A minibinder against a DUF3426 domain-containing protein

The starting design was a 69-residue minibinder, two helices joined by a loop, lying against a DUF3426 domain-containing protein from Bacteroidota. All structures and binding effects described here were predicted by computer, and none was measured in an experiment.

Target sequence: MRSVIFGLVLCLCTLGFTQDKSYVSYFTTLNYGDTFTQGELQVVFVKLVNDSRCPKSVSCIRAGEAIIEVDIYIRGEFVETRELVFPAEGTLSEKNNLMFNNDDIRLVGIALNPYPEAPGQLSESDYSLEIKIN

Starting design: DELIMMIEMLRRPLRRARKERRFVREFLENNKGPSEENRELMKEHIRKYEILIFLIEILIEIIEEELAQ

In silico complex, binder last:
Amino acid sequence: MRSVIFGLVLCLCTLGFTQDKSYVSYFTTLNYGDTFTQGELQVVFVKLVNDSRCPKSVSCIRAGEAIIEVDIYIRGEFVETRELVFPAEGTLSEKNNLMFNNDDIRLVGIALNPYPEAPGQLSESDYSLEIKIN
Amino acid sequence: DELIMMIEMLRRPLRRARKERRFVREFLENNKGPSEENRELMKEHIRKYEILIFLIEILIEIIEEELAQ
Repeated sequence: MRSVIFGLVLCLCTLGFTQDKSYVSYFTTLNYGDTFTQGELQVVFVKLVNDSRCPKSVSCIRAGEAIIEVDIYIRGEFVETRELVFPAEGTLSEKNNLMFNNDDIRLVGIALNPYPEAPGQLSESDYSLEIKIN
Repeated sequence: DELIMMIEMLRRPLRRARKERRFVREFLENNKGPSEENRELMKEHIRKYEILIFLIEILIEIIEEELAQ
């Protein structure tokens, strides 16, 4: 009996509980004006500051970027407003678009959709923020 | 002694599995942003944690019954 029990405990420990931290990343979309909620954290997509990304239908001298603001709350209490930047070209820096990071959750803004097709096409309410969660 | 040590070895994995299940459940309950594909993936992860928690709880019960003898 004890040998069987010990073997089962070791098996569970080796199969499920000794793995390296292998966290699956989750993804979600946050529309303009909506609130993301997890645990004590709330994040609101509050503003499109500017979207100067070169529309697909034209040629531009500069590739441009989009800038948004999110408001961060903890336990319903406002903490700060953060700007997130989405370059039209180049590599997005997750460090620069980190919205929140603690032992339980890490939030990064990874894309702002949609990408403009034509000048003047989009209004503030058309945008959604793509978030990666760890 | 040996049985007590085995229960102690199971506490951390059990706590972690319960924490992860709660995290994913809260995520799905509070947010509508994930795609249908992502939502199904998260439900699958919850199911895996539920199975794991169930197995650990059963094993702890078996060990506790051995201690009672």

The binder covered two regions of the target. Its M6, M9, L10, L59, I62 and I63 lay along the target's hydrophobic N-terminal helix, and its D1 and E2 formed salt bridges with target R2. At the other end, binder F23, F27, M42, H45 and the connecting loop met strands bearing target Y26, T28, F36, Q38 and I133. Both chains had an F27, so the chain names matter. Each step was compared with the working design, the best one found up to then.

Step 1. M42F replaced a methionine in the binder's second helix that rested against target Y26. The modelled interaction got weaker, and the swap was dropped. The binder could no longer be placed reliably, so there were no new contacts to read. A rigid ring may fit beside Y26 less easily than a flexible methionine.

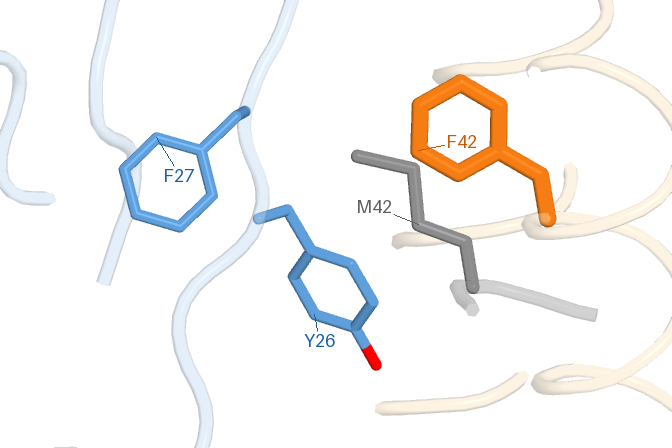
M42F beside target Y26 and F27, with the old side chain in gray, the new one in orange and target residues in blue. The close-ups each come from a single predicted structure, whose polar contacts are dashed; the text follows the consensus of the predictions, so the two can differ.

Step 2. E2D+R16K shortened the glutamate paired with target R2 and exchanged an arginine that grazed target Q19 and K21. Modelled strength was essentially unchanged, and neither swap was kept. Binder D2 only brushed R2, while K16 hydrogen-bonded to the backbone of target G16. Either both contacts mattered little or their effects cancelled.

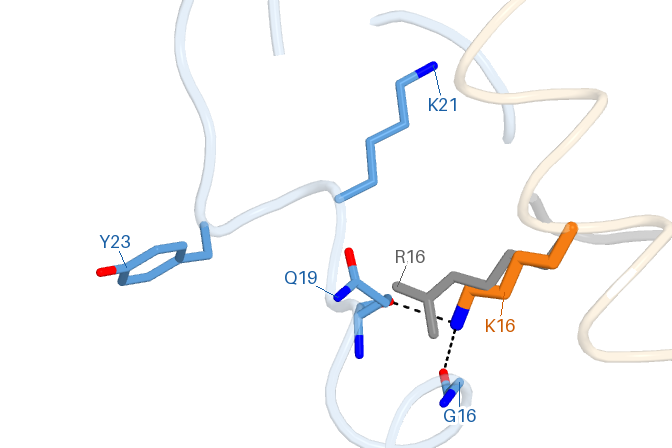
R16K with target G16, Q19, K21 and Y23.

Step 3. F27Y+E66D altered a binder phenylalanine nestled among target T28, F36, Q38 and I133, along with a glutamate at the edge of target M1. The modelled interaction became much weaker, and the pair was discarded. No dependable binding geometry emerged. Burying a hydroxyl without a partner is costly, which made F27Y the likelier cause, though the swaps were not separated.

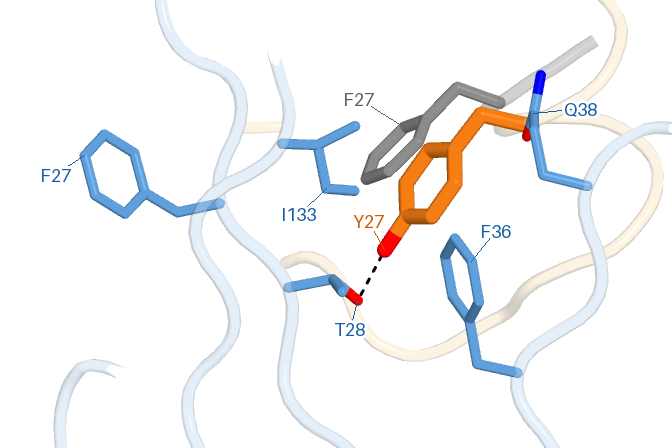
F27Y among target F27, T28, F36, Q38 and I133.

Step 4. F23H+I56T changed the binder ring touching target Y26, Q38, I105 and I133, plus an isoleucine with no lasting target contact. This weakened the modelled interaction, so the working design stood. The binder's placement became uncertain. Histidine may have been too polar for the target's two isoleucines, but threonine could also have destabilized the binder's second helix.

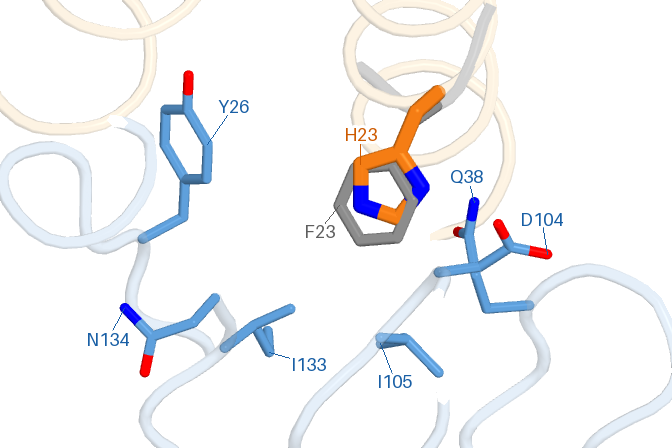
F23H near target Y26, Q38, D104, I105 and I133.

Step 5. L3I+N31Q replaced a leucine lying against target R2 and a loop asparagine that touched target F36 and hydrogen-bonded to the backbone of target T37. The result was a weaker modelled interaction, and both swaps were set aside. The prediction settled on no clear arrangement. Glutamine's extra carbon might have put its amide out of position, although L3I could have contributed.

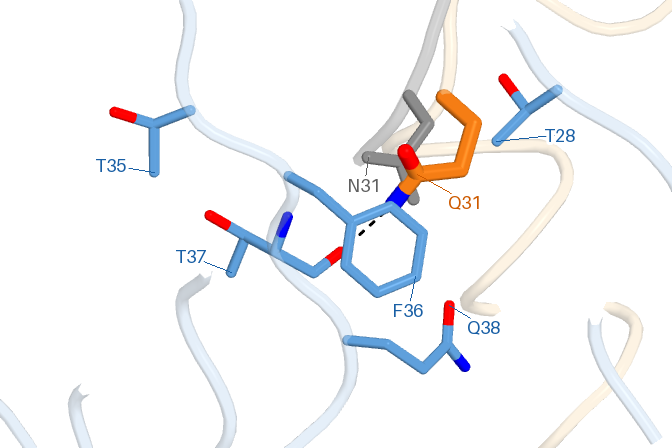
N31Q alongside target T28, F36 and T37.

Step 6. F27Y+H45R changed the binder ring beside target F36 and I133, together with a histidine that touched target V24 and Y26 and hydrogen-bonded to the latter. The modelled interaction weakened sharply, and the pair was rejected. Again the complex was poorly defined. Two large losses sharing F27Y cast suspicion on tyrosine, but losing the histidine's bond could also have hurt.

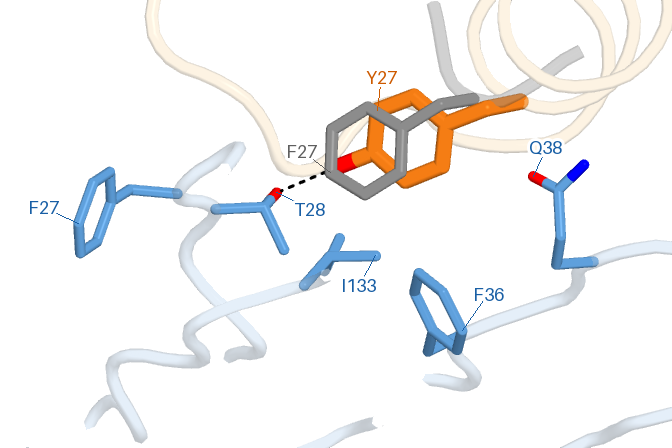
F27Y, from this pair, with target T28, F36, Q38 and I133.

Step 7. F27W alone enlarged the binder side chain enclosed by target T28, F36, Q38 and I133. The modelled interaction came out weaker, and phenylalanine stayed. No trustworthy placement was found. Together with the tyrosine results, this suggested a pocket with little room for anything larger than phenylalanine.

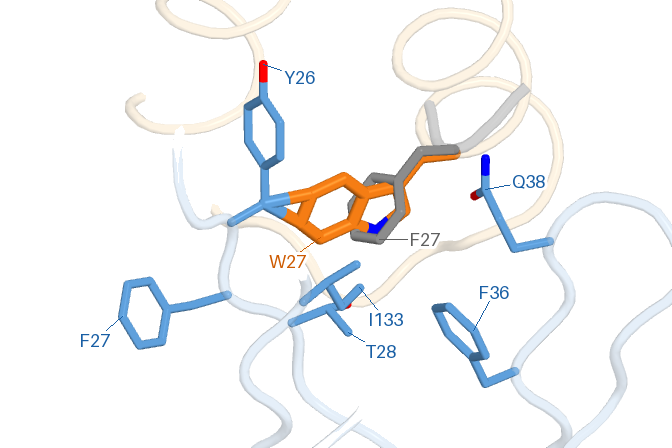
F27W among target Y26, T28, F36, Q38 and I133.

Step 8. E65A removed a charge near the binder's C-terminus, where the glutamate had no steady contact with the target. The modelled interaction held level, and the swap was not adopted. Alanine made no steady contact either, as expected of a position outside the interface.

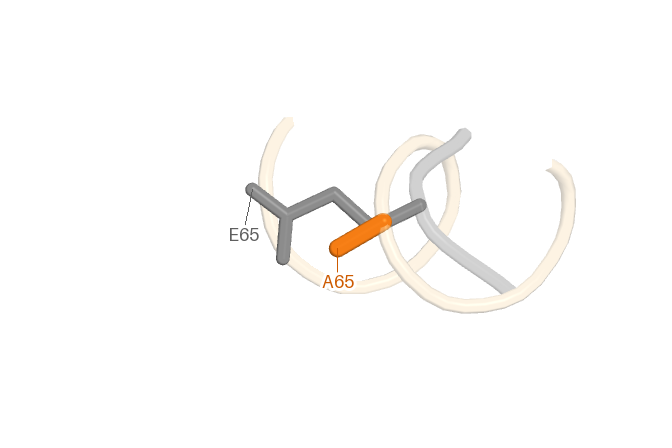
E65A, with no target residue near enough to be drawn.

Step 9. I63T put a smaller, more polar residue where the binder leaned on target I5. Modelled strength hardly moved, and isoleucine was retained. Threonine still touched I5, perhaps because it too is branched and carries a methyl group. Elsewhere, binder E20 and F23 reached target K21, and the salt bridge from binder E2 to target R2 disappeared.

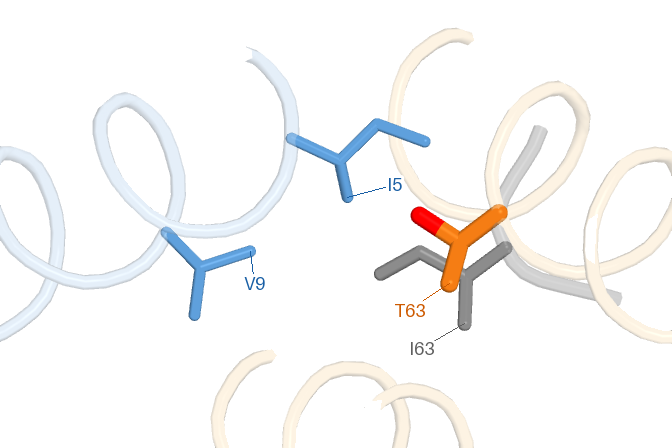
I63T next to target I5 and V9.

Step 10. F23T removed the binder ring spanning target Y26, Q38, I105 and I133. A much weaker modelled interaction followed, and the swap was abandoned. The binder had no well-defined position. This single swap showed that the site mattered, probably because a small polar side chain could not cover its broad, largely hydrophobic patch.

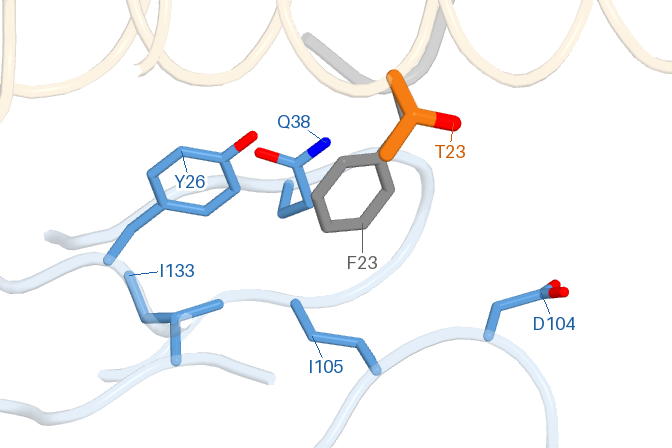
F23T with target Y26, Q38, I105 and I133.

Step 11. P34T+N38Q replaced a loop proline resting on target T28 and a second-helix asparagine that only skimmed target F27. The modelled interaction got much stronger, and this became the working design. Binder T34 hydrogen-bonded to target T28 through both backbone and side chain. Binder Q38 lay against target F27 and hydrogen-bonded to its backbone. Farther away, binder L59 gained target L12, and binder E2 lost its salt bridge. Better bonding along the target strand plausibly explained the gain, but this step could not divide the credit.

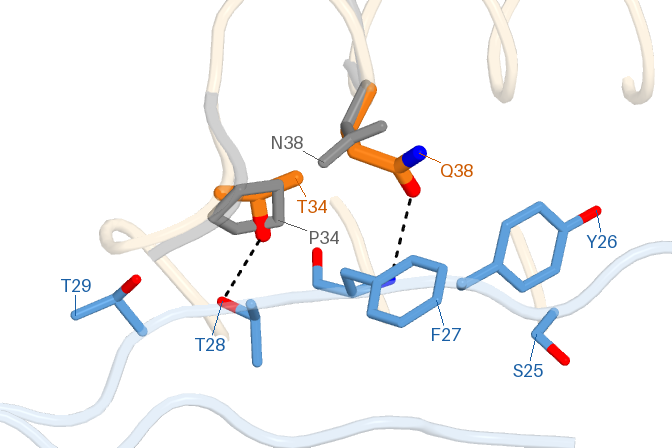
P34T+N38Q along target S25, Y26, F27, T28 and T29.

Step 12. T34P restored proline in place of the threonine bonded to target T28, leaving binder Q38 in place. The modelled interaction stayed about the same, and the working design kept T34. Proline touched T28 without either hydrogen bond, while a few contacts shifted elsewhere. Those bonds therefore seemed dispensable, and N38Q appeared to carry most of the previous gain, probably because glutamine reached a backbone that asparagine could not.

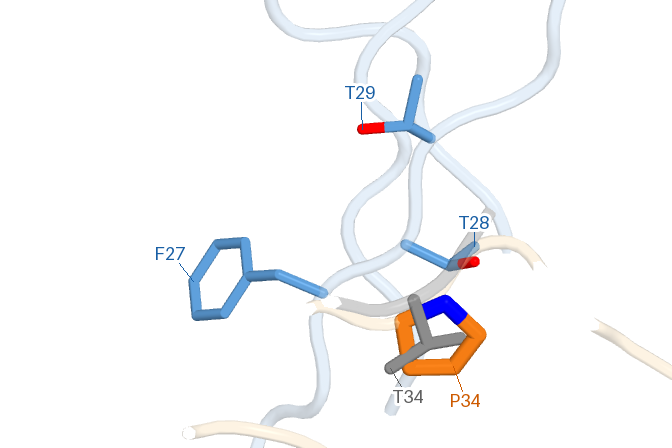
T34P beside target F27, T28 and T29.

Step 13. E2D+N31D changed a glutamate now only marginally near target R2, and the asparagine that met target F36 and the T37 backbone. The modelled interaction was far weaker, so neither swap went forward. Binder D2 remained marginal, while D31 gave up both asparagine contacts and hydrogen-bonded to target T28. Binder F23 also lost target I133, and binder N30 lost target T37. Since E2D had been tolerated in step 2, N31D was the likelier cause: aspartate adds a charge and lacks the amide's hydrogen-bond donor.

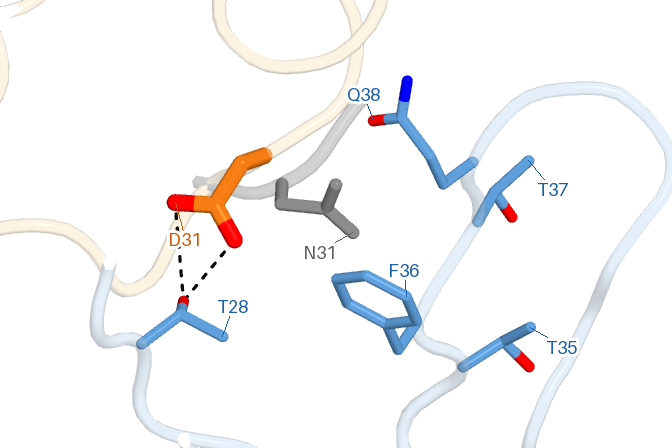
N31D near target T28, F36 and T37.

Step 14. F23I exchanged the binder ring touching target Q38, I105 and I133 for a branched hydrophobic side chain. The modelled interaction got much weaker, and phenylalanine remained. Binder I23 preserved the hydrogen bond from its backbone to target Q38, but lay against target D104 and lost both isoleucines. Hydrophobicity alone was apparently insufficient. The histidine, threonine and isoleucine results all fitted a need for a large, nonpolar ring.

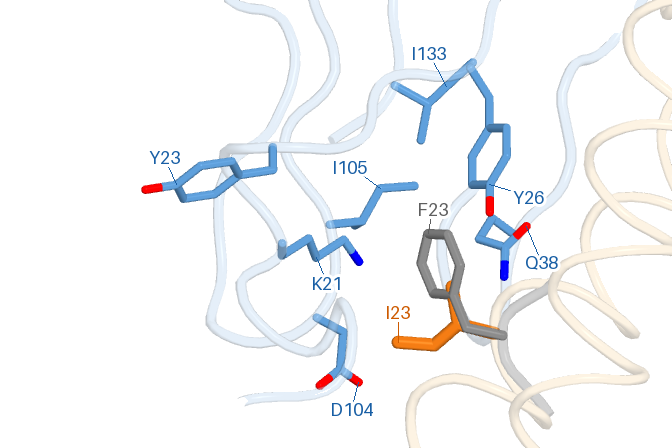
F23I with target Y26, Q38, D104, I105 and I133.

Step 15. F27L put a smaller side chain where the binder touched target T28, F36, Q38 and I133. The modelled interaction grew stronger, and the swap joined the working design. Leucine traded target T28 for Y26 and kept the other contacts, including the hydrogen bond from its backbone to target Q38. Binder E26 gained a bond to the target G39 backbone and binder L41 reached target Y26, although binder L59 lost target L12. A compact nonpolar residue may have let the binder seat better, consistent with the losses seen with tyrosine and tryptophan.

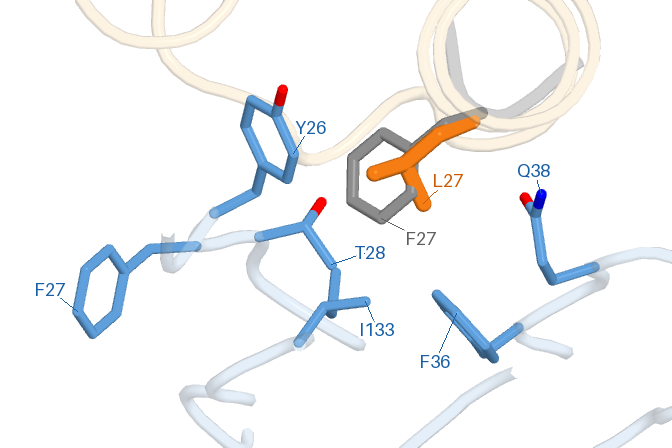
F27L among target Y26, T28, F36, Q38 and I133.

Step 16. E20Q neutralized a binder glutamate that made only glancing contact with target K21. The modelled interaction showed no real change, and the swap was left out. Glutamine was just as peripheral, suggesting that the nearby opposite charges had contributed little.

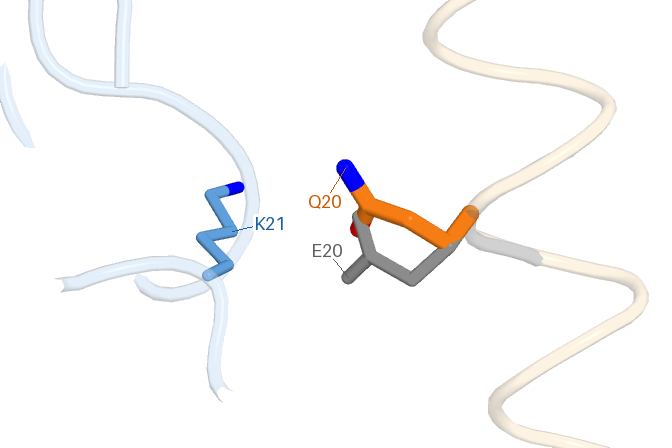
E20Q near target K21.

Step 17. E20R+N31M replaced that same glutamate beside target K21 and the asparagine engaging target F36 and T37. The modelled interaction weakened, leaving the working design as it was. Binder R20 lay against target K21 and bonded to the target D104 backbone, while binder M31 moved to target T28. New contacts appeared elsewhere, but binder N30 lost target T37 and binder T34 lost its bonds to T28. Methionine's inability to replace the amide bond probably unsettled the loop, though arginine's role was not isolated.

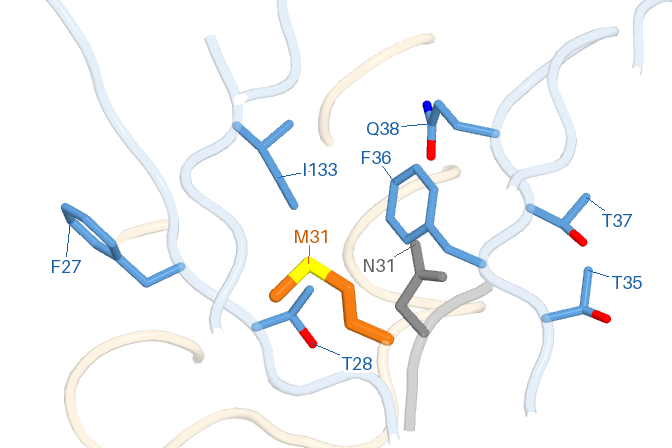
N31M with target T28, F36, T37 and I133.

Step 18. T34N+Q38Y changed the binder threonine bonded to target T28 and the binder glutamine that touched target Y26 and F27 and bonded to the F27 backbone. The modelled interaction became far weaker, and the pair was not kept. Both new residues hydrogen-bonded to that backbone, but binder Y38 and L41 lost target Y26, and the backbone bond between binder G33 and target T29 vanished. The bulky tyrosine may have displaced the loop, although asparagine could share responsibility.

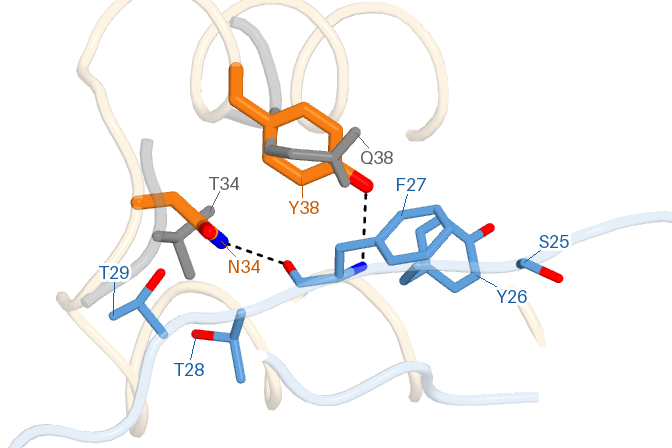
T34N+Q38Y along target Y26, F27, T28 and T29.

The best design overall came from step 15 and carried F27L+P34T+N38Q. Its modelled interaction was much stronger than that of the starting design, and its interface was predicted with confidence.

Final design: DELIMMIEMLRRPLRRARKERRFVRELLENNKGTSEEQRELMKEHIRKYEILIFLIEILIEIIEEELAQ

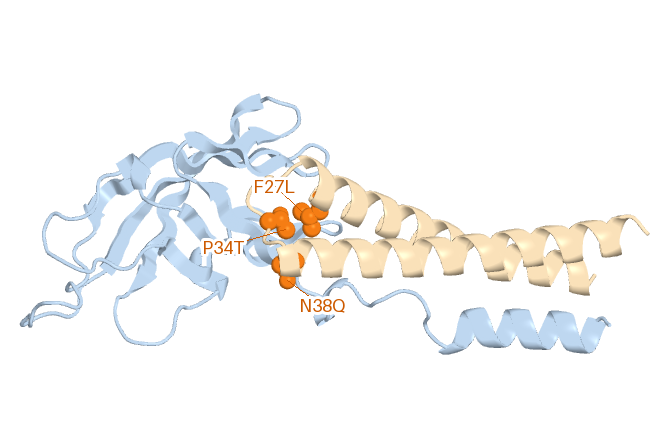
The final complex, with the target in pale blue, the binder in pale orange and the side chains that differ from the start as orange spheres.

The predictions favored a close fit to the target's strands. They preferred phenylalanine at binder position 23, against target I105 and I133, and the more compact leucine at binder position 27, between target Y26, F36 and I133. They favored amides reaching the target backbone: glutamine at binder position 38 for target F27 and, less certainly, asparagine at 31 for target T37. Methionine at binder position 42 suited target Y26, with H45 alongside. Hydrophobic binder residues covered the target's helix, although that surface was little tested, and the swaps at binder positions 20, 63 and 65 that were tried alone made little difference, as did proline at 34. The predictions argued against smaller or polar side chains at binder position 23, larger rings at 27 and phenylalanine at 42, and, from paired swaps only, against replacing N31 or putting tyrosine at 38.